Substitutions in a nanobody modelled against a DUF86 domain-containing protein

The starting design was a 118-residue nanobody (VHH), modelled on a largely helical surface of a DUF86 domain-containing protein from the Patescibacteria group. Every structure and outcome here was computed, and none was measured. Residues are numbered sequentially along each chain, without an antibody numbering scheme.

Target sequence: MKKDVFVFFEHILDSIEKVEQYLAGKKKDEFVSSDILQDALVRRLEIIGEATRNIPESARIRYPNVPWQDISDMRNKLIHEYFIVDLDVVWNVIETDLPVLKRQILEILRAERTT

Starting design: QVQLVESGGGLVQAGGSLRLSCVVSGSDFDYLYAGWYRQAPGKQRELVAAIIGLFATIYVDSVKGRFTISKDNAKKTVYLQMNSLKPEDTADYFCNLKKSRWSEEGVWGQGTQVTVSS

Modelled complex:
């Protein structure tokens, strides 16, 4: 895999790790009551989606188990009409989808390093 | 108001395949959870497979590697691809949609019957 493609995988991983750092020790109630936390987390999810859009087809074909389209479309699911953020969706993505994605990204990075 | 219509059930020989469809209609309902459940006669309804986030999925052990849940957002349809069917997969299969996995109630379809003959 070309070195420049690793940058996008590293951006995804960094954003997942930032989400984990921002939420360390916090519960959903704290997330719902903090505009600053909400803005930071939504921005990180948008970065993940954008980085995924830049991953070339050749890399996507190598790892077909990754849900490339769903990750790329993440932004469209987070924001409703009038640019209102759906906090339940944001929280659900962080709690359920990001752990899965993190494992997949780490496996990709490990596999490419050993070849 | 949201309506779910399941289809794709039927009679199939053991080892065969079926694809169930759950079509969502009449809806402003935004859902992150889509589950396929089944209920055999005289038994409680049990989860088979679910999409629990934008892409995270879960499966019960008895169907792992044989069944695949998926969705098509453009068609507002949730699928259950069932391969290597066994007689013990015989049941009514129901689709359930919820806003999230933690929501108390969701919308259920009427079910579609799957019968696997030996």
């Amino acid at each position: 895999m070309k070195k420049d493609v690793f940058v996008f995988f590293e951006h995804i991983l960094d954003s997942i790790e930032k989400v984990e750092q921002y939420l360390a020790g916090k519960k959903k109630d704290e997330f719902v009551s903090s505009d600053i936390l909400q803005d930071a987390l939504v921005r990180r999810l948008e970065i993940i989606g954008e980085a995924t859009r830049n991953i070339p087809e050749s890399a996507r074909i190598r790892y077909p188990n990754v849900p490339w389209q769903d990750i790329s479309d993440m932004r469209n699911k987070l924001i409703h009409e009038y640019f209102i953020v759906d906090l339940d969706v944001v929280w659900n993505v962080i709690e359920t989808d990001l752990p899965v994605l993190k494992r997949q990204i780490l496996e990709i990075l490990r596999a490419e390093r050993t070849t | 108001q949201v309506q779910l219509v399941e289809s794709g059930g039927g009679l199939v020989q053991a080892g065969g395949s079926l694809r169930l469809s759950c079509v969502v209609s009449g809806s402003d309902f935004d859902y992150l959870y889509a589950g396929w459940y089944r209920q055999a006669p005289g038994k409680q309804r049990e989860l088979v497979a679910a999409i629990i986030g934008l892409f995270a999925t879960i499966y019960v052990d008895s169907v792992k590697g044989r069944f695949t849940i998926s969705k098509d957002n453009a068609k507002k349809t949730v699928y259950l691809q069932m391969n290597s069917l066994k007689p013990e997969d015989t049941a009514d299969y129901f689709c359930n949609l919820k806003k999230s996995r933690w929501s108390e109630e969701g919308v259920w379809g009427q079910g579609t019957q799957v019968t696997v003959s030996s």

CDR2 supplied most of the initial interface. Binder F55 lay against target P67, D70, I71, D97 and L101, flanked by L54 on target K77 and V93 and by A56 on target T96 and D97. The backbone of each of these binder residues hydrogen-bonded to target D97, and binder I52 rested on target T96. In CDR1, L32 met target V89 and N92, while in CDR3, W102 met target N92 and E95.

Round 1. F55G and R101Y were made together. Binder F55 had filled the patch around target P67, I71 and L101, whereas binder R101, in CDR3, had only grazed target N92 and T96. The variant was predicted to bind far less tightly than the running best, then still the starting design, and was discarded. It could not be placed reliably on the target. Loss of the aromatic ring from a mostly nonpolar patch is the likelier cause, although the two substitutions were not separated.

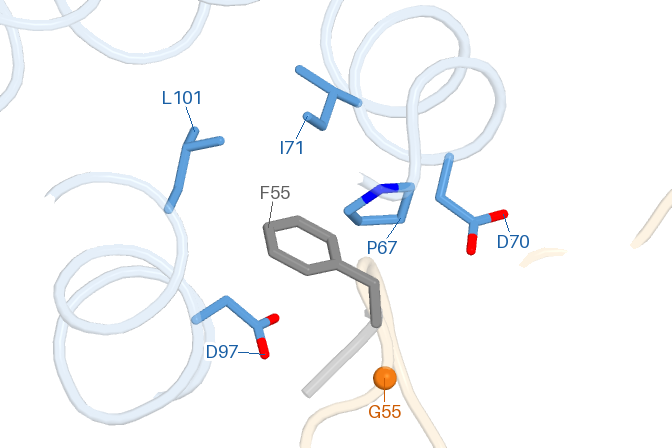
F55G beside target P67, D70, I71, D97 and L101, with the old side chain in gray, the new one in orange and target residues in blue. These views use one predicted model apiece and draw its polar contacts as dashes; the text counts only contacts that most of the models share.

Round 2. I52L was paired with K99E. Binder I52 had rested on target T96, and K99, in CDR3, had no lasting contact. After these substitutions, the binder was expected to bind more loosely, and neither was kept. No dependable binding geometry emerged. Leucine branches farther from the backbone than isoleucine and may have fitted poorly, or glutamate may have been repelled by the acidic target surface.

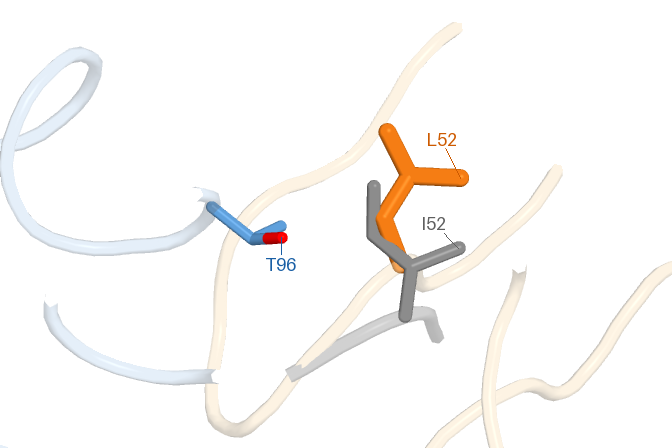
I52L beside target T96.

Round 3. I52S alone replaced the isoleucine that lay against target T96. Engineered into the running best, it greatly loosened predicted binding and was dropped. The position of the binder became uncertain. Serine is small and unbranched, so it probably could neither fill the space beside the target threonine nor support the shape of CDR2.

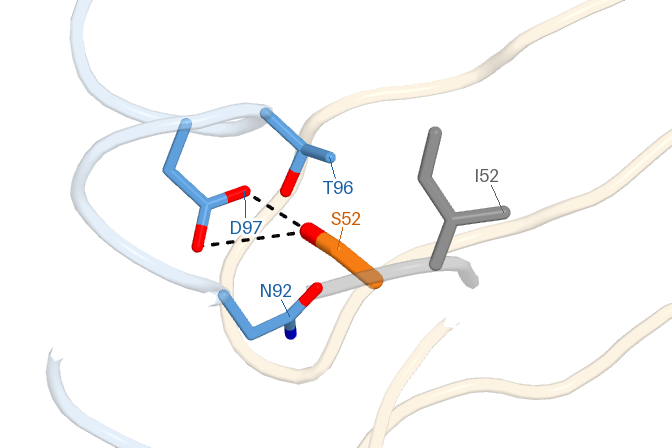
I52S with target N92, T96 and D97.

Round 4. L54I altered the CDR2 leucine that touched target K77 and V93 and bonded through its backbone to target D97. With the running best as the baseline, computed affinity stayed about level, and leucine was retained. I54 preserved those contacts and also reached target D70. Elsewhere, binder I52 gained a backbone hydrogen bond to target N92, and binder F55 reached target V100. These additions brought no evident benefit, and either aliphatic isomer seemed adequate here.

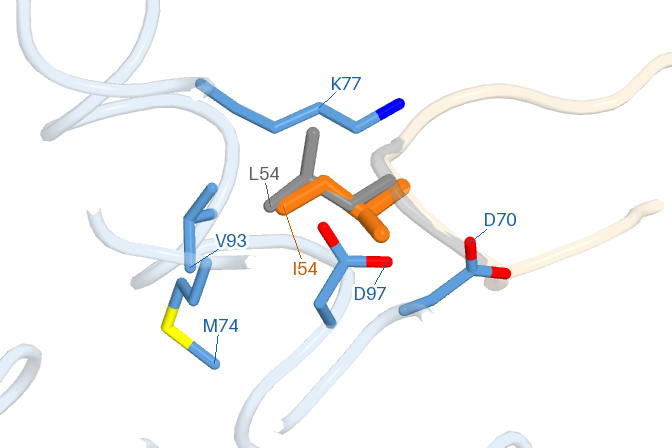
L54I among target D70, M74, K77, V93 and D97.

Round 5. I52T exchanged the isoleucine on target T96 for threonine. Under this substitution, predicted affinity held roughly steady, and the running best was unchanged. T52 gave up the packing against target T96 but made a backbone hydrogen bond to target N92, while binder F55 lost contact with target D70. Threonine, unlike serine, shares the β-branching of isoleucine, which suggests that shape near the backbone mattered more than a wholly nonpolar side chain.

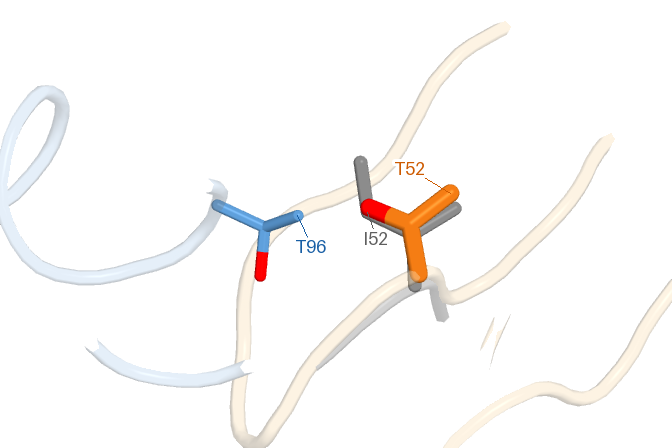
I52T next to target T96.

Round 6. F55Y added a hydroxyl to the ring lying against target P67, D70, I71, D97 and L101. The substitution weakened predicted binding severely and was not kept. The variant had no well-defined placement. A hydroxyl at the tip of the ring may have pointed into nonpolar surroundings, shedding water without finding a hydrogen-bond partner.

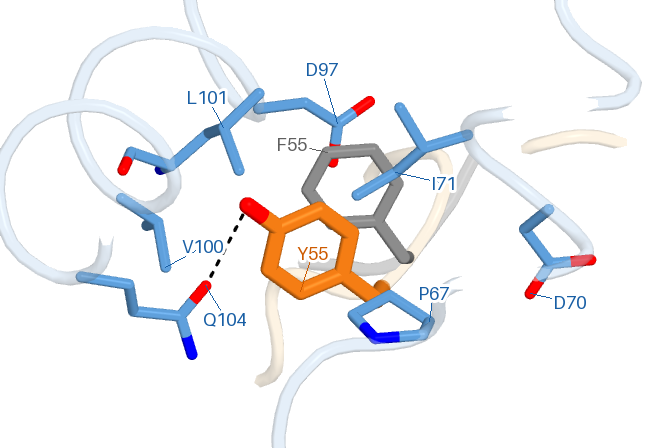
F55Y with target P67, D70, I71, D97, V100, L101 and Q104.

Round 7. S100T added a methyl group to a CDR3 serine that had only brushed target N92. The complex with this variant was predicted to be tighter, and it became the running best. T100 lay against target D88 and N92. Binder I52 and R101 each gained a backbone hydrogen bond to target N92, although binder F55 lost contact with target D70. The methyl probably filled a small gap and helped seat CDR3 against the helix.

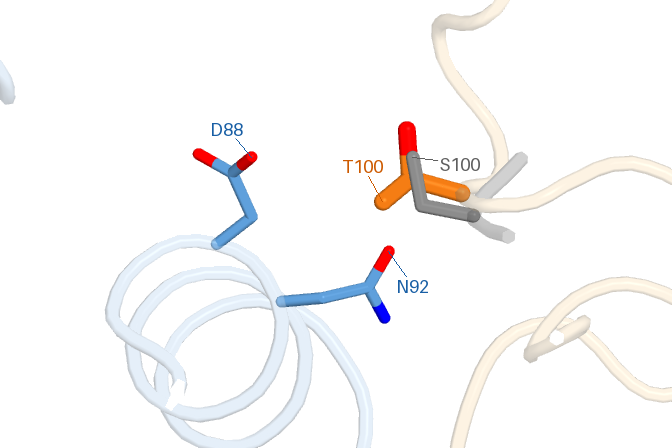
S100T beside target D88 and N92.

Round 8. A56R replaced the small CDR2 residue that sat against target T96 and D97. After this substitution, the binder was expected to bind much more loosely, so alanine stayed. R56 kept the backbone hydrogen bond to target D97 and the contact with T96, but its packing shifted from D97 to V100. Binder N73 gained a hydrogen bond to target D70, and binder R101 lost its bond to target N92. Despite the acidic neighbourhood, arginine was probably too bulky where the loop approached the helix so closely.

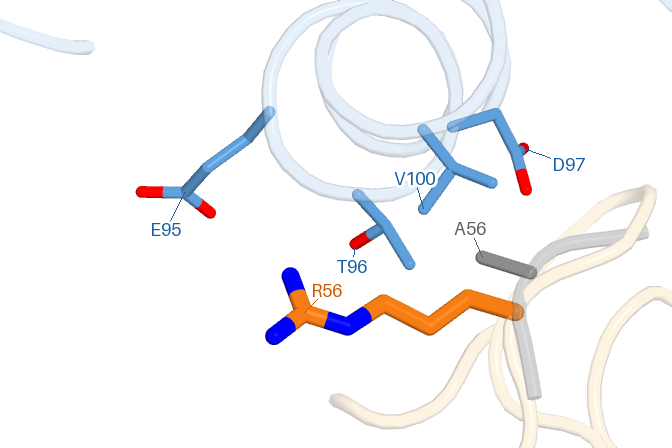
A56R with target E95, T96, D97 and V100.

Round 9. F55W was combined with K99R. Binder F55 had been touching target P67, I71, D97 and L101, and K99 still lacked a stable partner. Engineered into the running best, the pair tightened predicted binding, and both were carried forward alongside S100T. W55 kept the earlier contacts, extended to target D70, M74 and V100, and added a hydrogen bond to the backbone of target D97. R99 formed salt bridges with target D86 and D88. Binder W102 reached target T96, while binder I52 and R101 lost their backbone bonds to target N92. The indole offers a broader nonpolar face and an NH donor, and arginine suits neighbouring carboxylates, so either or both could explain the gain.

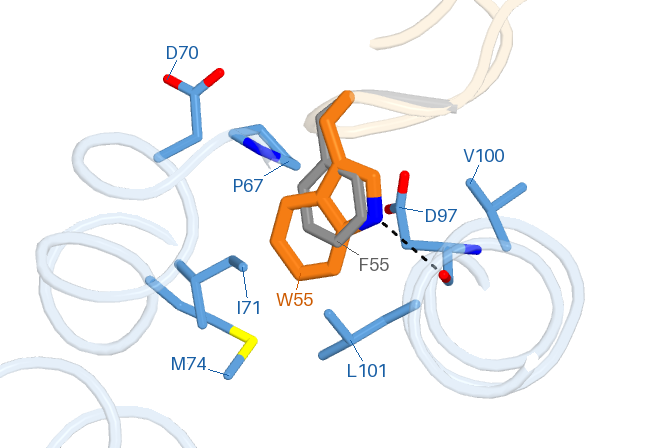
F55W among target P67, D70, I71, M74, D97, V100 and L101.

Round 10. R99P replaced the arginine that bridged to target D86 and D88. With the running best as the baseline, it lowered computed affinity and was rejected. P99 made no persistent contact. Binder W102 left target T96, and an unfavourable approach of binder D30 to target D86 also disappeared. The result was consistent with useful salt bridges at position 99, though proline may additionally have distorted CDR3.

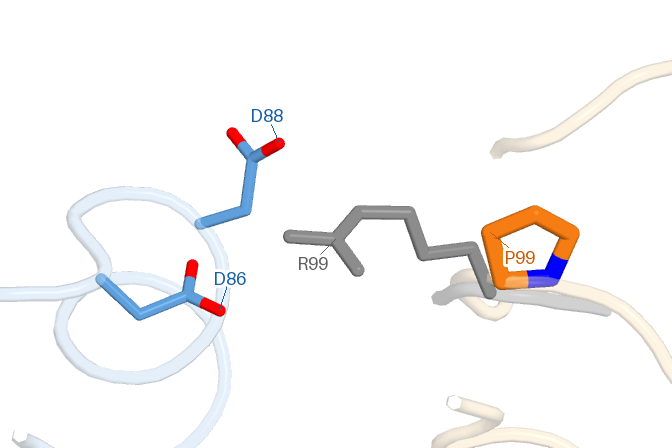
R99P with target D86 and D88.

Round 11. L32Q placed an amide in CDR1 where leucine had lain against target V89 and N92. Under this substitution, predicted affinity fell sharply, and leucine was retained. Q32 hydrogen-bonded to target N92 but lost the packing, and binder W102 parted from target N92 and T96. Binder D30 again moved away from the like charge of target D86. The new hydrogen bond apparently could not repay the loss of nonpolar contact and the disturbance to CDR3.

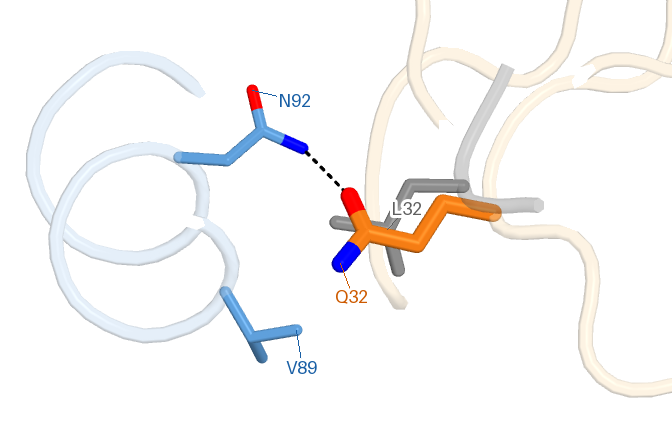
L32Q beside target V89 and N92.

Round 12. L54R changed the leucine that by then touched target M74, K77 and V93, with its backbone bonded to target D97. It greatly weakened predicted binding and was discarded. No trustworthy arrangement of the complex was obtained. A long, positive side chain probably suited neither the methionine and valine nor the adjacent lysine, whereas the uncharged isoleucine had been tolerated.

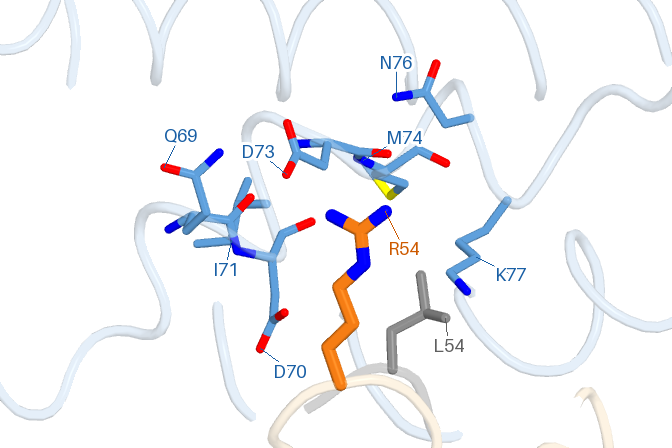
L54R, laid onto the earlier design's pose, near target D70, I71, D73, M74 and K77.

Round 13. I52H introduced an imidazole in place of the isoleucine on target T96. The variant was predicted to bind less tightly than the running best and was not adopted. H52 made a backbone hydrogen bond to target N92, but neither it nor binder W102 remained against target T96. Threonine had made the same trade at position 52 without penalty, so the flat ring, lacking β-branching, may simply have been the wrong shape.

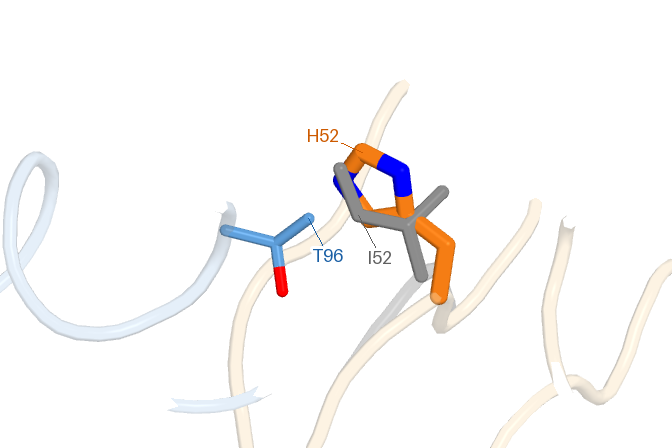
I52H next to target T96.

Round 14. A34K lengthened a CDR1 residue that had no regular contact with the target. After this substitution, the binder was expected to bind more tightly, and the variant became the running best. K34 made no steady contact either, but the rest of CDR1 rearranged. Binder D30 left the vicinity of target D86 and lay against target K77 in a salt bridge, while binder Y31 settled on target V89 and L32 withdrew from target V89 and N92. The benefit was probably indirect, as a repulsion gave way to an attraction, although the contacts did not show how lysine caused the shift.

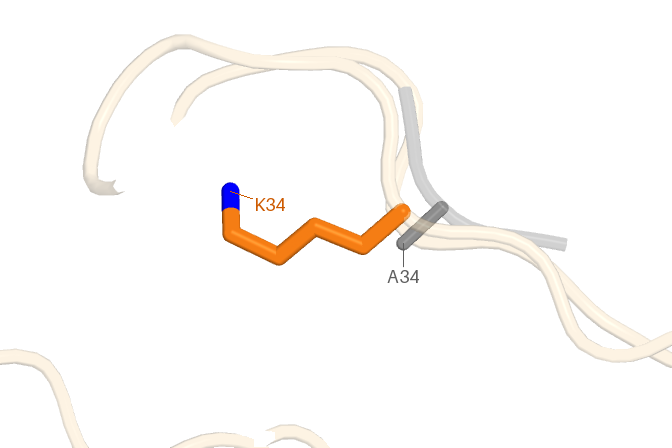
A34K, with no target residue close enough to be drawn.

Round 15. Y31M replaced the CDR1 tyrosine now resting on target V89. Engineered into the running best, it roughly preserved predicted binding, and tyrosine was kept. M31 still touched target V89 and also reached K77. Nonpolar bulk therefore seemed sufficient here, with no particular need for the ring or its hydroxyl.

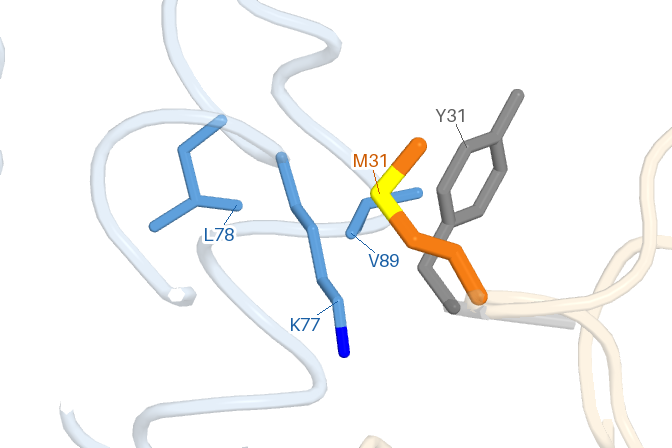
Y31M with target K77, L78 and V89.

Round 16. D30L and I52K were made together. Binder D30 had formed the salt bridge with target K77, and I52 had lain on target T96 with its backbone bonded to target N92. With the running best as the baseline, the pair lowered computed affinity and was dropped. L30 merely skimmed target H80, and K52 kept the T96 contact without the hydrogen bond. Binder L32 returned to target V89 and N92, Y31 left V89, and binder L54 touched target K77. Loss of the salt bridge, and with it the recent CDR1 arrangement, was a plausible cause, but an unbranched lysine at position 52 could also have contributed.

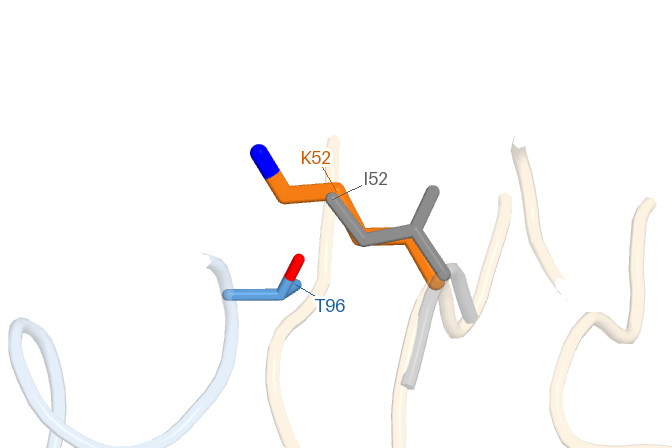
I52K beside target T96.

Round 17. D30E added a methylene to the aspartate paired with target K77. Under this substitution, predicted affinity went down, and aspartate was retained. E30 made the same packing contact and salt bridge, so the contacts did not explain the loss. The longer side chain may have been costlier to hold in place.

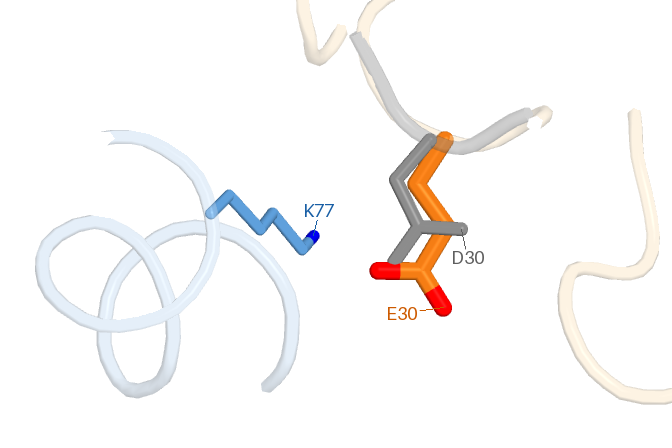
D30E with target K77.

Round 18. D30A was paired with G53K. Binder D30 had bridged to target K77, and G53, in CDR2, had made only glancing contact with target N92, T96 and D97. The pair weakened predicted binding markedly and was rejected. The binder could no longer be positioned with confidence. Alanine cannot form the salt bridge, and lysine may have crowded the helix or strained a turn that needed glycine, but their shares were not resolved.

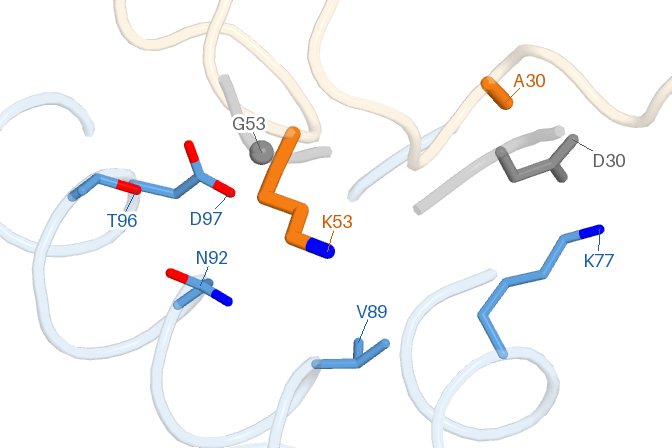
G53K and D30A with target K77, V89, N92, T96 and D97.

The best design overall was that of round 14, carrying A34K, F55W, K99R and S100T. It was predicted to bind far more tightly than the starting design, with a confidently modelled interface.

Final design: QVQLVESGGGLVQAGGSLRLSCVVSGSDFDYLYKGWYRQAPGKQRELVAAIIGLWATIYVDSVKGRFTISKDNAKKTVYLQMNSLKPEDTADYFCNLKRTRWSEEGVWGQGTQVTVSS

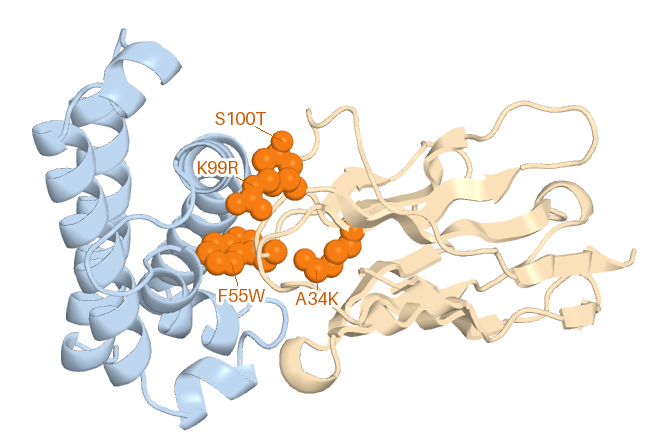
The whole final complex, with the target in pale blue, the binder in pale orange and the side chains that differ from the start as orange spheres.

For this target, the predictions favoured an interface centred on CDR2, with the backbone of binder residues 54 to 56 hydrogen-bonded to target D97. Position 55 called for a large aromatic without a hydroxyl, finally tryptophan, against target P67, I71, M74, V100 and L101. Around it, the models preferred an aliphatic residue at 54, near target M74, L78 and V93, a small one at 56, and a β-branched one at 52. Glycine at 53 was best left in place, though it was never changed alone.

At the margins, the predictions favoured complementary charges, with binder D30 facing target K77 and binder R99 facing target D86. Binder framework residues K71 and N73 also engaged target D70, but were not varied. Tyrosine or methionine at 31 covered target V89, threonine at 100 fitted against target D88 and V89, and binder W102 lay on target W91, N92 and E95. Lysine at 34 appeared to help without touching the target. The predictions disfavoured arginine at 54 or 56, tyrosine at 55, serine or histidine at 52, glutamine at 32, proline at 99 and even glutamate at 30.